# Mutating a minibinder against a DUF3168 protein

The target is a DUF3168 domain-containing protein from Streptosporangiaceae.

Target sequence: MIPDPEKAIIAALHHYMPELLTQAGSRVYSQAPEDWDKQNFLVVRATPGGASRQPHLYSTCYFEIESFASSRGEASRLARQSGVAMEKAARENFRYIDGPEMGYLFRFREVNAPSRIYDGLSSKHGDTYMFQGTYQISTRPLR

Starting binder: DEAALREAERGQPEANQRKLRRAYRRVVRQGERHGLPPDRIEYLAGLMLRAMVRDFREEAAAQ

All structures and binding effects here, however plausible, are computed rather than measured.

## Round 1: L44F

Binder Leu44, in helix 3, rests against target Tyr118 and Met130. Phenylalanine is predicted to improve binding, and this variant becomes the baseline. The ring keeps both contacts and adds target Phe68 and Ile117, probably filling this hydrophobic patch more fully. Binder Val27, His34 and Leu36 also gain contacts, while Gln30 and Arg40 lose some polar ones.

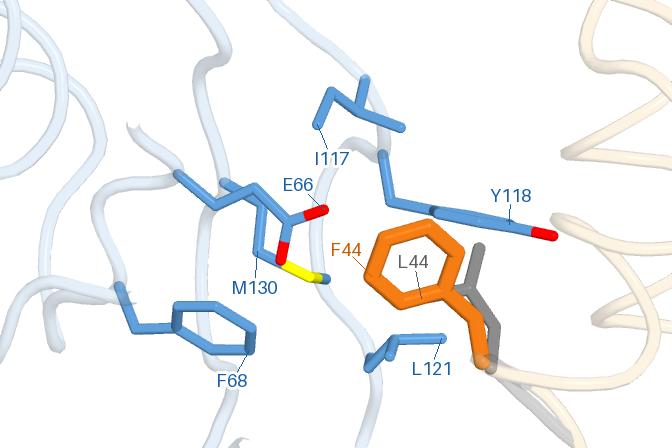
L44F (old side chain gray, new orange) among target residues (blue) including Phe68, Ile117, Tyr118 and Met130. The close-ups each come from a single predicted structure, whose polar contacts are dashed; only those that persist from model to model count as bonds in the text.

## Round 2: R40F

In helix 3, binder Arg40 forms a salt bridge with target Glu66 and lies against the like-charged target Arg45. The modelled interaction gets much weaker with phenylalanine, so the baseline stands. No reliable bound arrangement emerges, perhaps because an uncharged ring cannot replace the salt bridge.

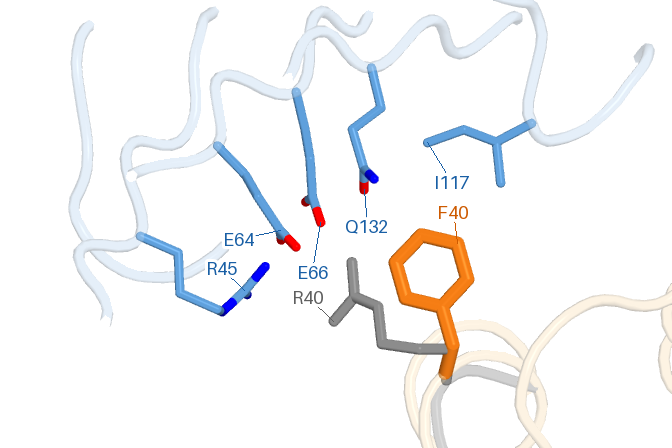
R40F overlaid on the baseline pose, near target Arg45, Glu64 and Glu66.

## Round 3: D55G

Binder Asp55, in helix 3, touches target Lys124 and sits near the negative charge of target Asp37. The mutation is predicted to diminish binding and is dropped. Glycine only grazes Lys124. The lost contact, together with glycine's tendency to loosen helices, may outweigh any relief of charge repulsion.

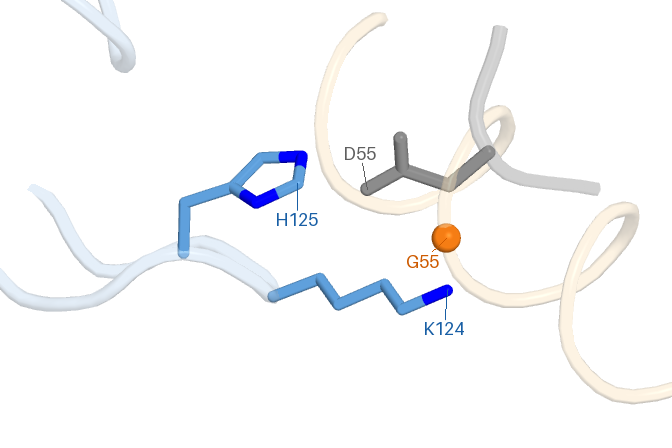
D55G beside target Lys124 and His125.

## Round 4: R40D

This mutation reverses the charge of binder Arg40, the partner of target Glu66. The variant is a far poorer predicted binder, and arginine stays. The complex cannot be modelled with confidence. Aspartate could in principle attract target Arg45, but it probably repels Glu66 as well as giving up the bridge.

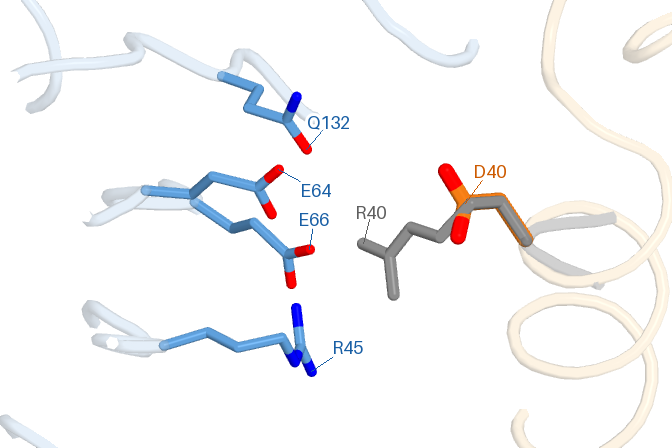
R40D superimposed on the baseline pose, with target Arg45, Glu64, Glu66 and Gln132.

## Round 5: Q30N

From helix 2, binder Gln30 leans on target Tyr118 and hydrogen-bonds to the backbone of target Asp119. Asparagine is predicted to impair binding severely and is not kept. The binder's placement becomes uncertain. The amide remains, but on a side chain one carbon shorter it may no longer reach the target backbone.

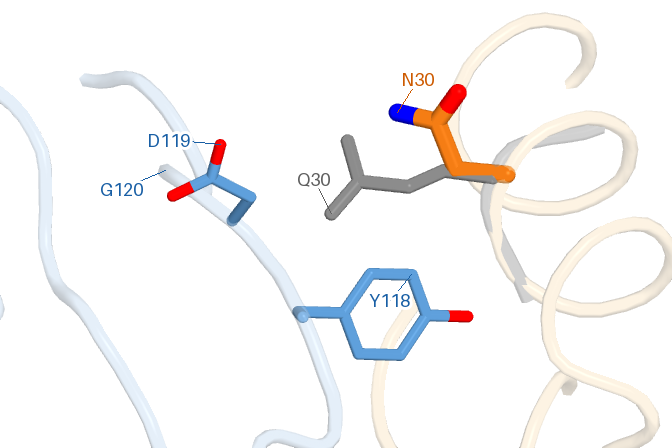
Q30N overlaid on the baseline pose, beside target Tyr118, Asp119 and Gly120.

## Round 6: R26N+L36V

Binder Arg26, in helix 2, just brushes target Ser122, while binder Leu36, in the following loop, contacts target Ile117 and Tyr118. Together the mutations are predicted to weaken binding greatly, leaving the baseline unchanged. No dependable pose results. Valine may be too short to cover the target strand, though either mutation could be responsible.

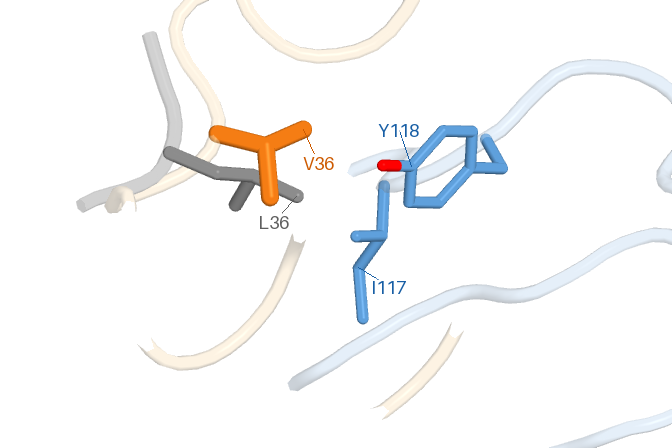
L36V placed on the baseline pose, next to target Ile117 and Tyr118.

## Round 7: A51V

Binder Ala51, in helix 3, touches target Trp36. With valine the modelled interaction gets stronger, and the mutation joins the baseline. Val51 keeps Trp36 and also reaches target Asp37 and Ser123, suggesting that there is room for a little more nonpolar bulk. Elsewhere, binder Phe44 loses touch with target Ile117.

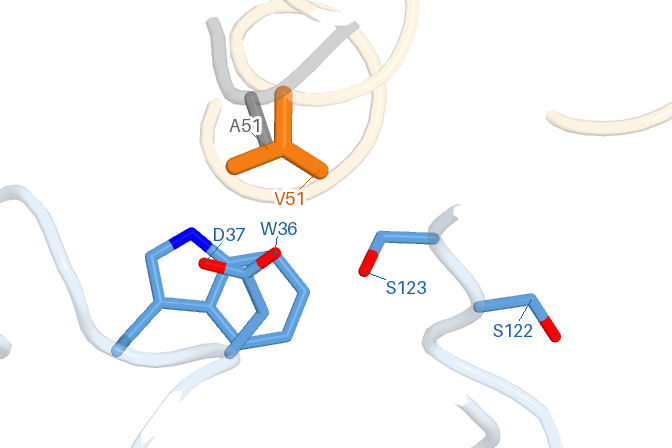
A51V with target Trp36, Asp37, Ser122 and Ser123.

## Round 8: D1S+E7R

Neither Asp1, at the binder's N-terminus, nor Glu7, in its first helix, makes lasting contact with the target. The pair is predicted to boost binding and is carried forward.

The new residues make no lasting contact either. At the interface, binder Phe44 regains target Ile117, binder Leu47 takes over its contact with target Phe68, and binder Asp55 loses a hydrogen bond to the backbone of target Lys124. These shifts do not clearly explain the gain, although the binder's more positive net charge might contribute.

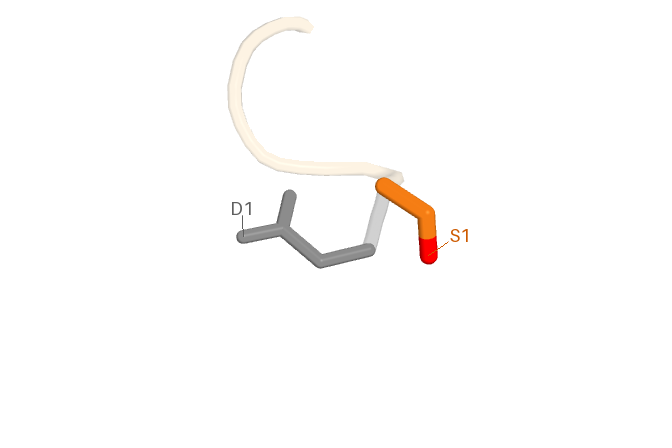
D1S, with no target residue close enough to draw.

## Round 9: L47I

Binder Leu47, in helix 3, nestles against target Ala32, Trp36 and Phe68, and its backbone hydrogen-bonds to Trp36. Isoleucine makes a much poorer predicted binder, so leucine is retained. Ile47 loses Phe68 but preserves the other contacts. Since the two residues are isomers, shape is the likely cause: branching nearer the backbone may leave the patch less well filled.

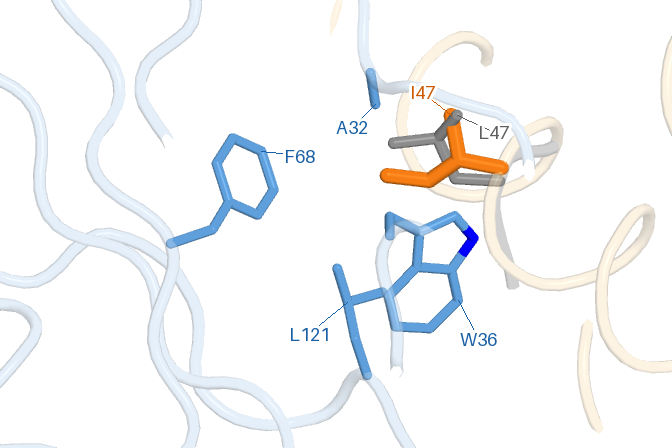
L47I among target Ala32, Trp36, Phe68 and Leu121.

## Round 10: R40Y+E58D

Toward opposite ends of helix 3, binder Arg40 and Glu58 form salt bridges with target Glu66 and Lys124, respectively. The modelled interaction gets far weaker, and both mutations are discarded. There is no trustworthy pose to inspect. Tyrosine lacks the positive charge and aspartate has less reach than glutamate, so both bridges may suffer.

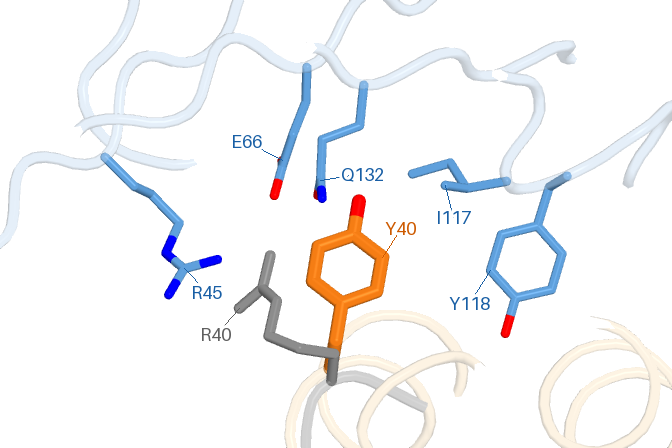
R40Y overlaid on the baseline pose, near target Arg45, Glu66 and Gln132.

## Round 11: L36Y

The binder's loop residue Leu36 lies against target Ile117 and Tyr118. Tyrosine is predicted to diminish binding sharply, and the baseline holds. Tyr36 touches both residues and even hydrogen-bonds to their backbones, but the pose shifts. Binder His34 loses its hold on Ile117, and binder Arg40 no longer rests on target Arg45. The larger ring seems to gain its contacts at its neighbours' expense.

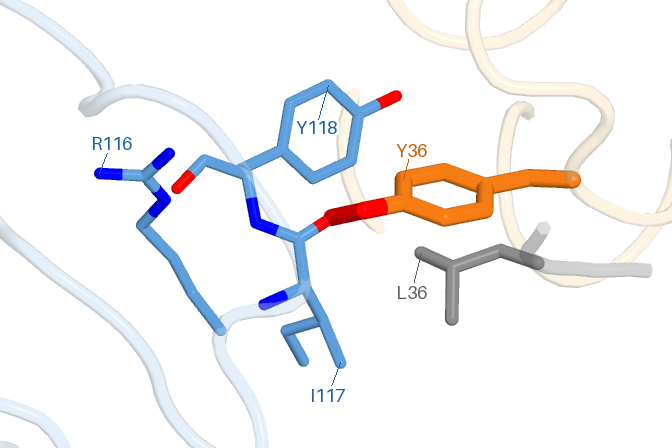
L36Y alongside target Arg116, Ile117 and Tyr118.

## Round 12: L36V+V51M

Binder Leu36 covers target Ile117 and Tyr118, and binder Val51 meets target Trp36 and Asp37. This combination is predicted to impair binding heavily and is set aside. Its binding mode is unresolved. Methionine may crowd Trp36, but L36V also appears in round 6, which casts suspicion on the shorter loop residue without isolating it.

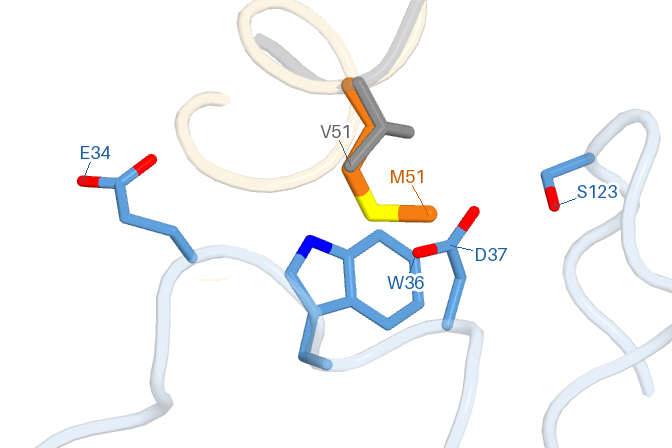
V51M superimposed on the baseline pose, with target Glu34, Trp36, Asp37 and Ser123.

## Round 13: R26Q+H34N

In helix 2, binder Arg26 now has no persistent target contact. Binder His34 touches target Arg116 and Ile117 and hydrogen-bonds to the latter's backbone. The double mutant is a better predicted binder and becomes the baseline.

Asn34 keeps both interactions with Ile117 but leaves Arg116, while Gln26 stays clear of the target. A compact amide may suit this strand, but no added contact explains the gain, and the two effects cannot be separated.

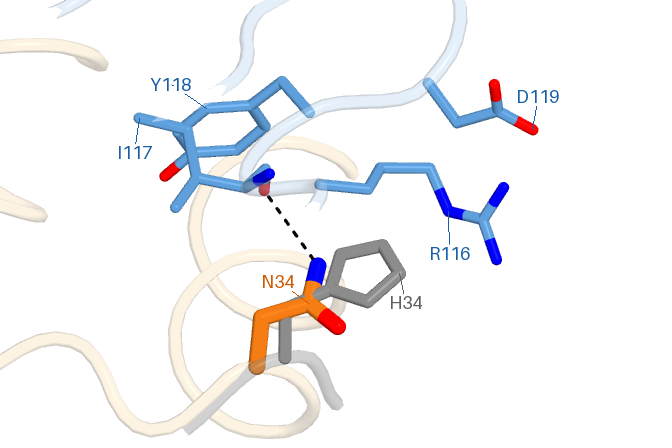
H34N beside target Arg116, Ile117, Tyr118 and Asp119.

## Round 14: V27Y+R40N

Binder Val27, in helix 2, contacts target Tyr118 and Leu121, and its backbone hydrogen-bonds to Tyr118. Binder Arg40 still pairs with target Glu66. The mutations are predicted to weaken binding drastically, and neither is adopted. No convincing complex forms. Losing the salt bridge would fit the other results at position 40, though a bulky Tyr27 could also interfere.

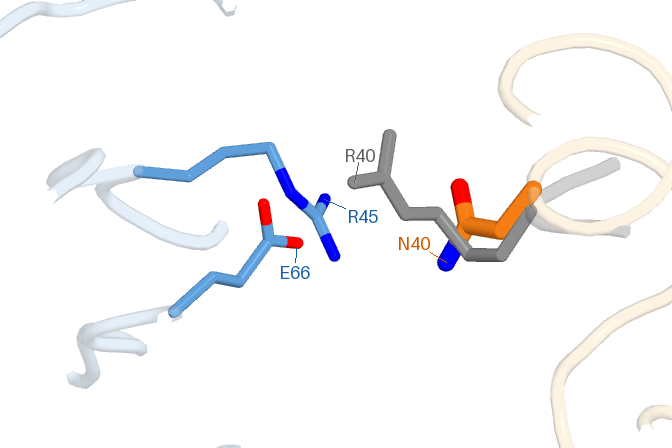
R40N placed on the baseline pose, near target Arg45 and Glu66.

## Round 15: F44I+E58A

Binder Phe44 sits against target Ile117, Tyr118 and Met130, while binder Glu58 pairs with target Lys124. The modelled interaction gets much weaker, so the baseline is kept. Ile44 loses Ile117, Ala58 makes no lasting contact, and binder Val27 parts from target Leu121. Reduced packing and the missing salt bridge may both contribute.

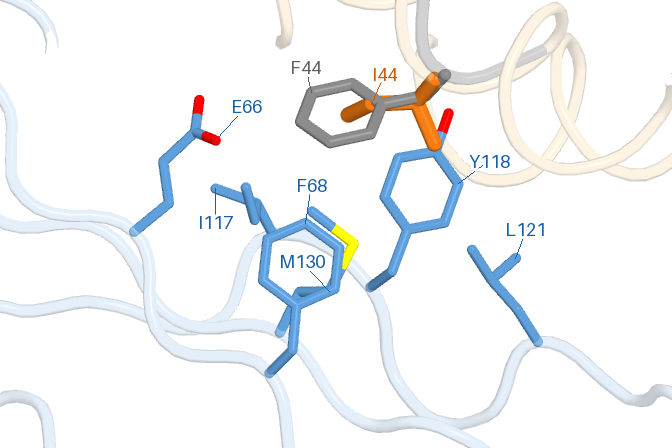
F44I among target Phe68, Ile117, Tyr118, Leu121 and Met130.

## Round 16: G31F+N34S

In helix 2, binder Gly31 skims target Tyr118, and binder Asn34 touches target Ile117 and hydrogen-bonds to its backbone. The result is a far poorer predicted binder and is not carried forward. Its position on the target is unclear. Phenylalanine may collide with Tyr118, or serine may be too short to maintain the hydrogen bond.

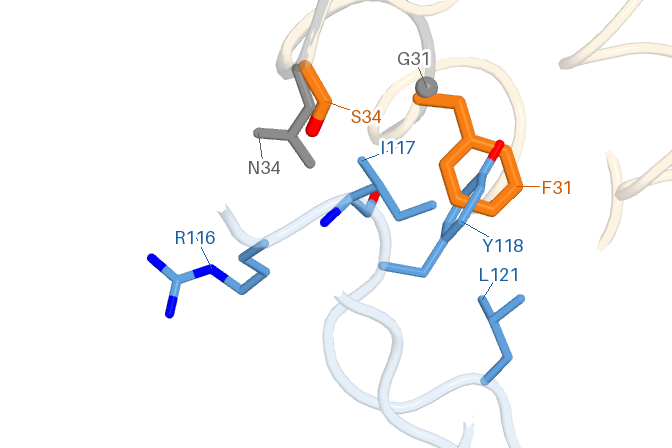
G31F+N34S overlaid on the baseline pose, with target Arg116, Ile117, Tyr118 and Leu121.

## The final design

The best design carries D1S+E7R+R26Q+H34N+L44F+A51V. It is a far better predicted binder than the starting design, and its interface is modelled with confidence.

Final binder: SEAALRRAERGQPEANQRKLRRAYRQVVRQGERNGLPPDRIEYFAGLMLRVMVRDFREEAAAQ

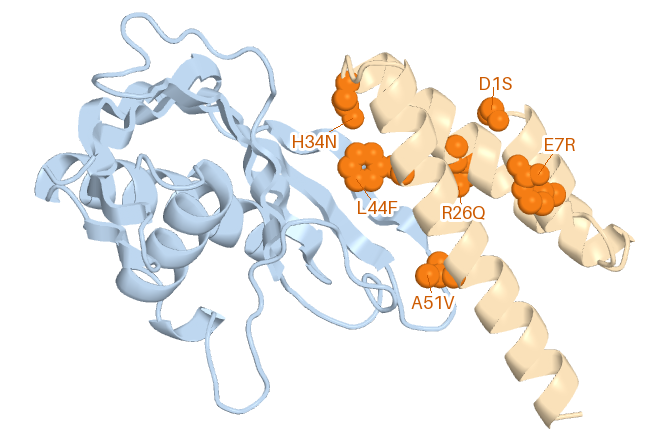
The final complex, with the target pale blue, the binder pale orange and side chains that differ from the start as orange spheres.

## What this target wants from a binder

The predictions favor a closely fitted nonpolar face on binder helix 3. An aromatic Phe44 covers target Ile117, Tyr118 and Met130, while binder Leu47, Met48 and Val51 gather around target Trp36. Leucine is preferred to isoleucine at position 47, and valine to alanine at 51.

Charged residues flank this face in the model: binder Arg40 pairs with target Glu66, binder Arg54 with target Asp37, and binder Asp55 and Glu58 meet target Lys124. Along the target strand from Ile117 to Leu121, the favored binder supplies aliphatic Val27 and Leu36 for packing, plus the amides of Gln30 and Asn34 for hydrogen bonds to the target backbone.

The predictions argue against replacing binder Arg40 with an aromatic or acidic residue, shortening Gln30, or placing tyrosine at 36 or glycine at 55. Bulky residues at 27, 31 or 51, valine at 36, serine at 34, isoleucine at 44 and shorter side chains at 58 also look unfavorable, although that evidence comes only from paired mutations.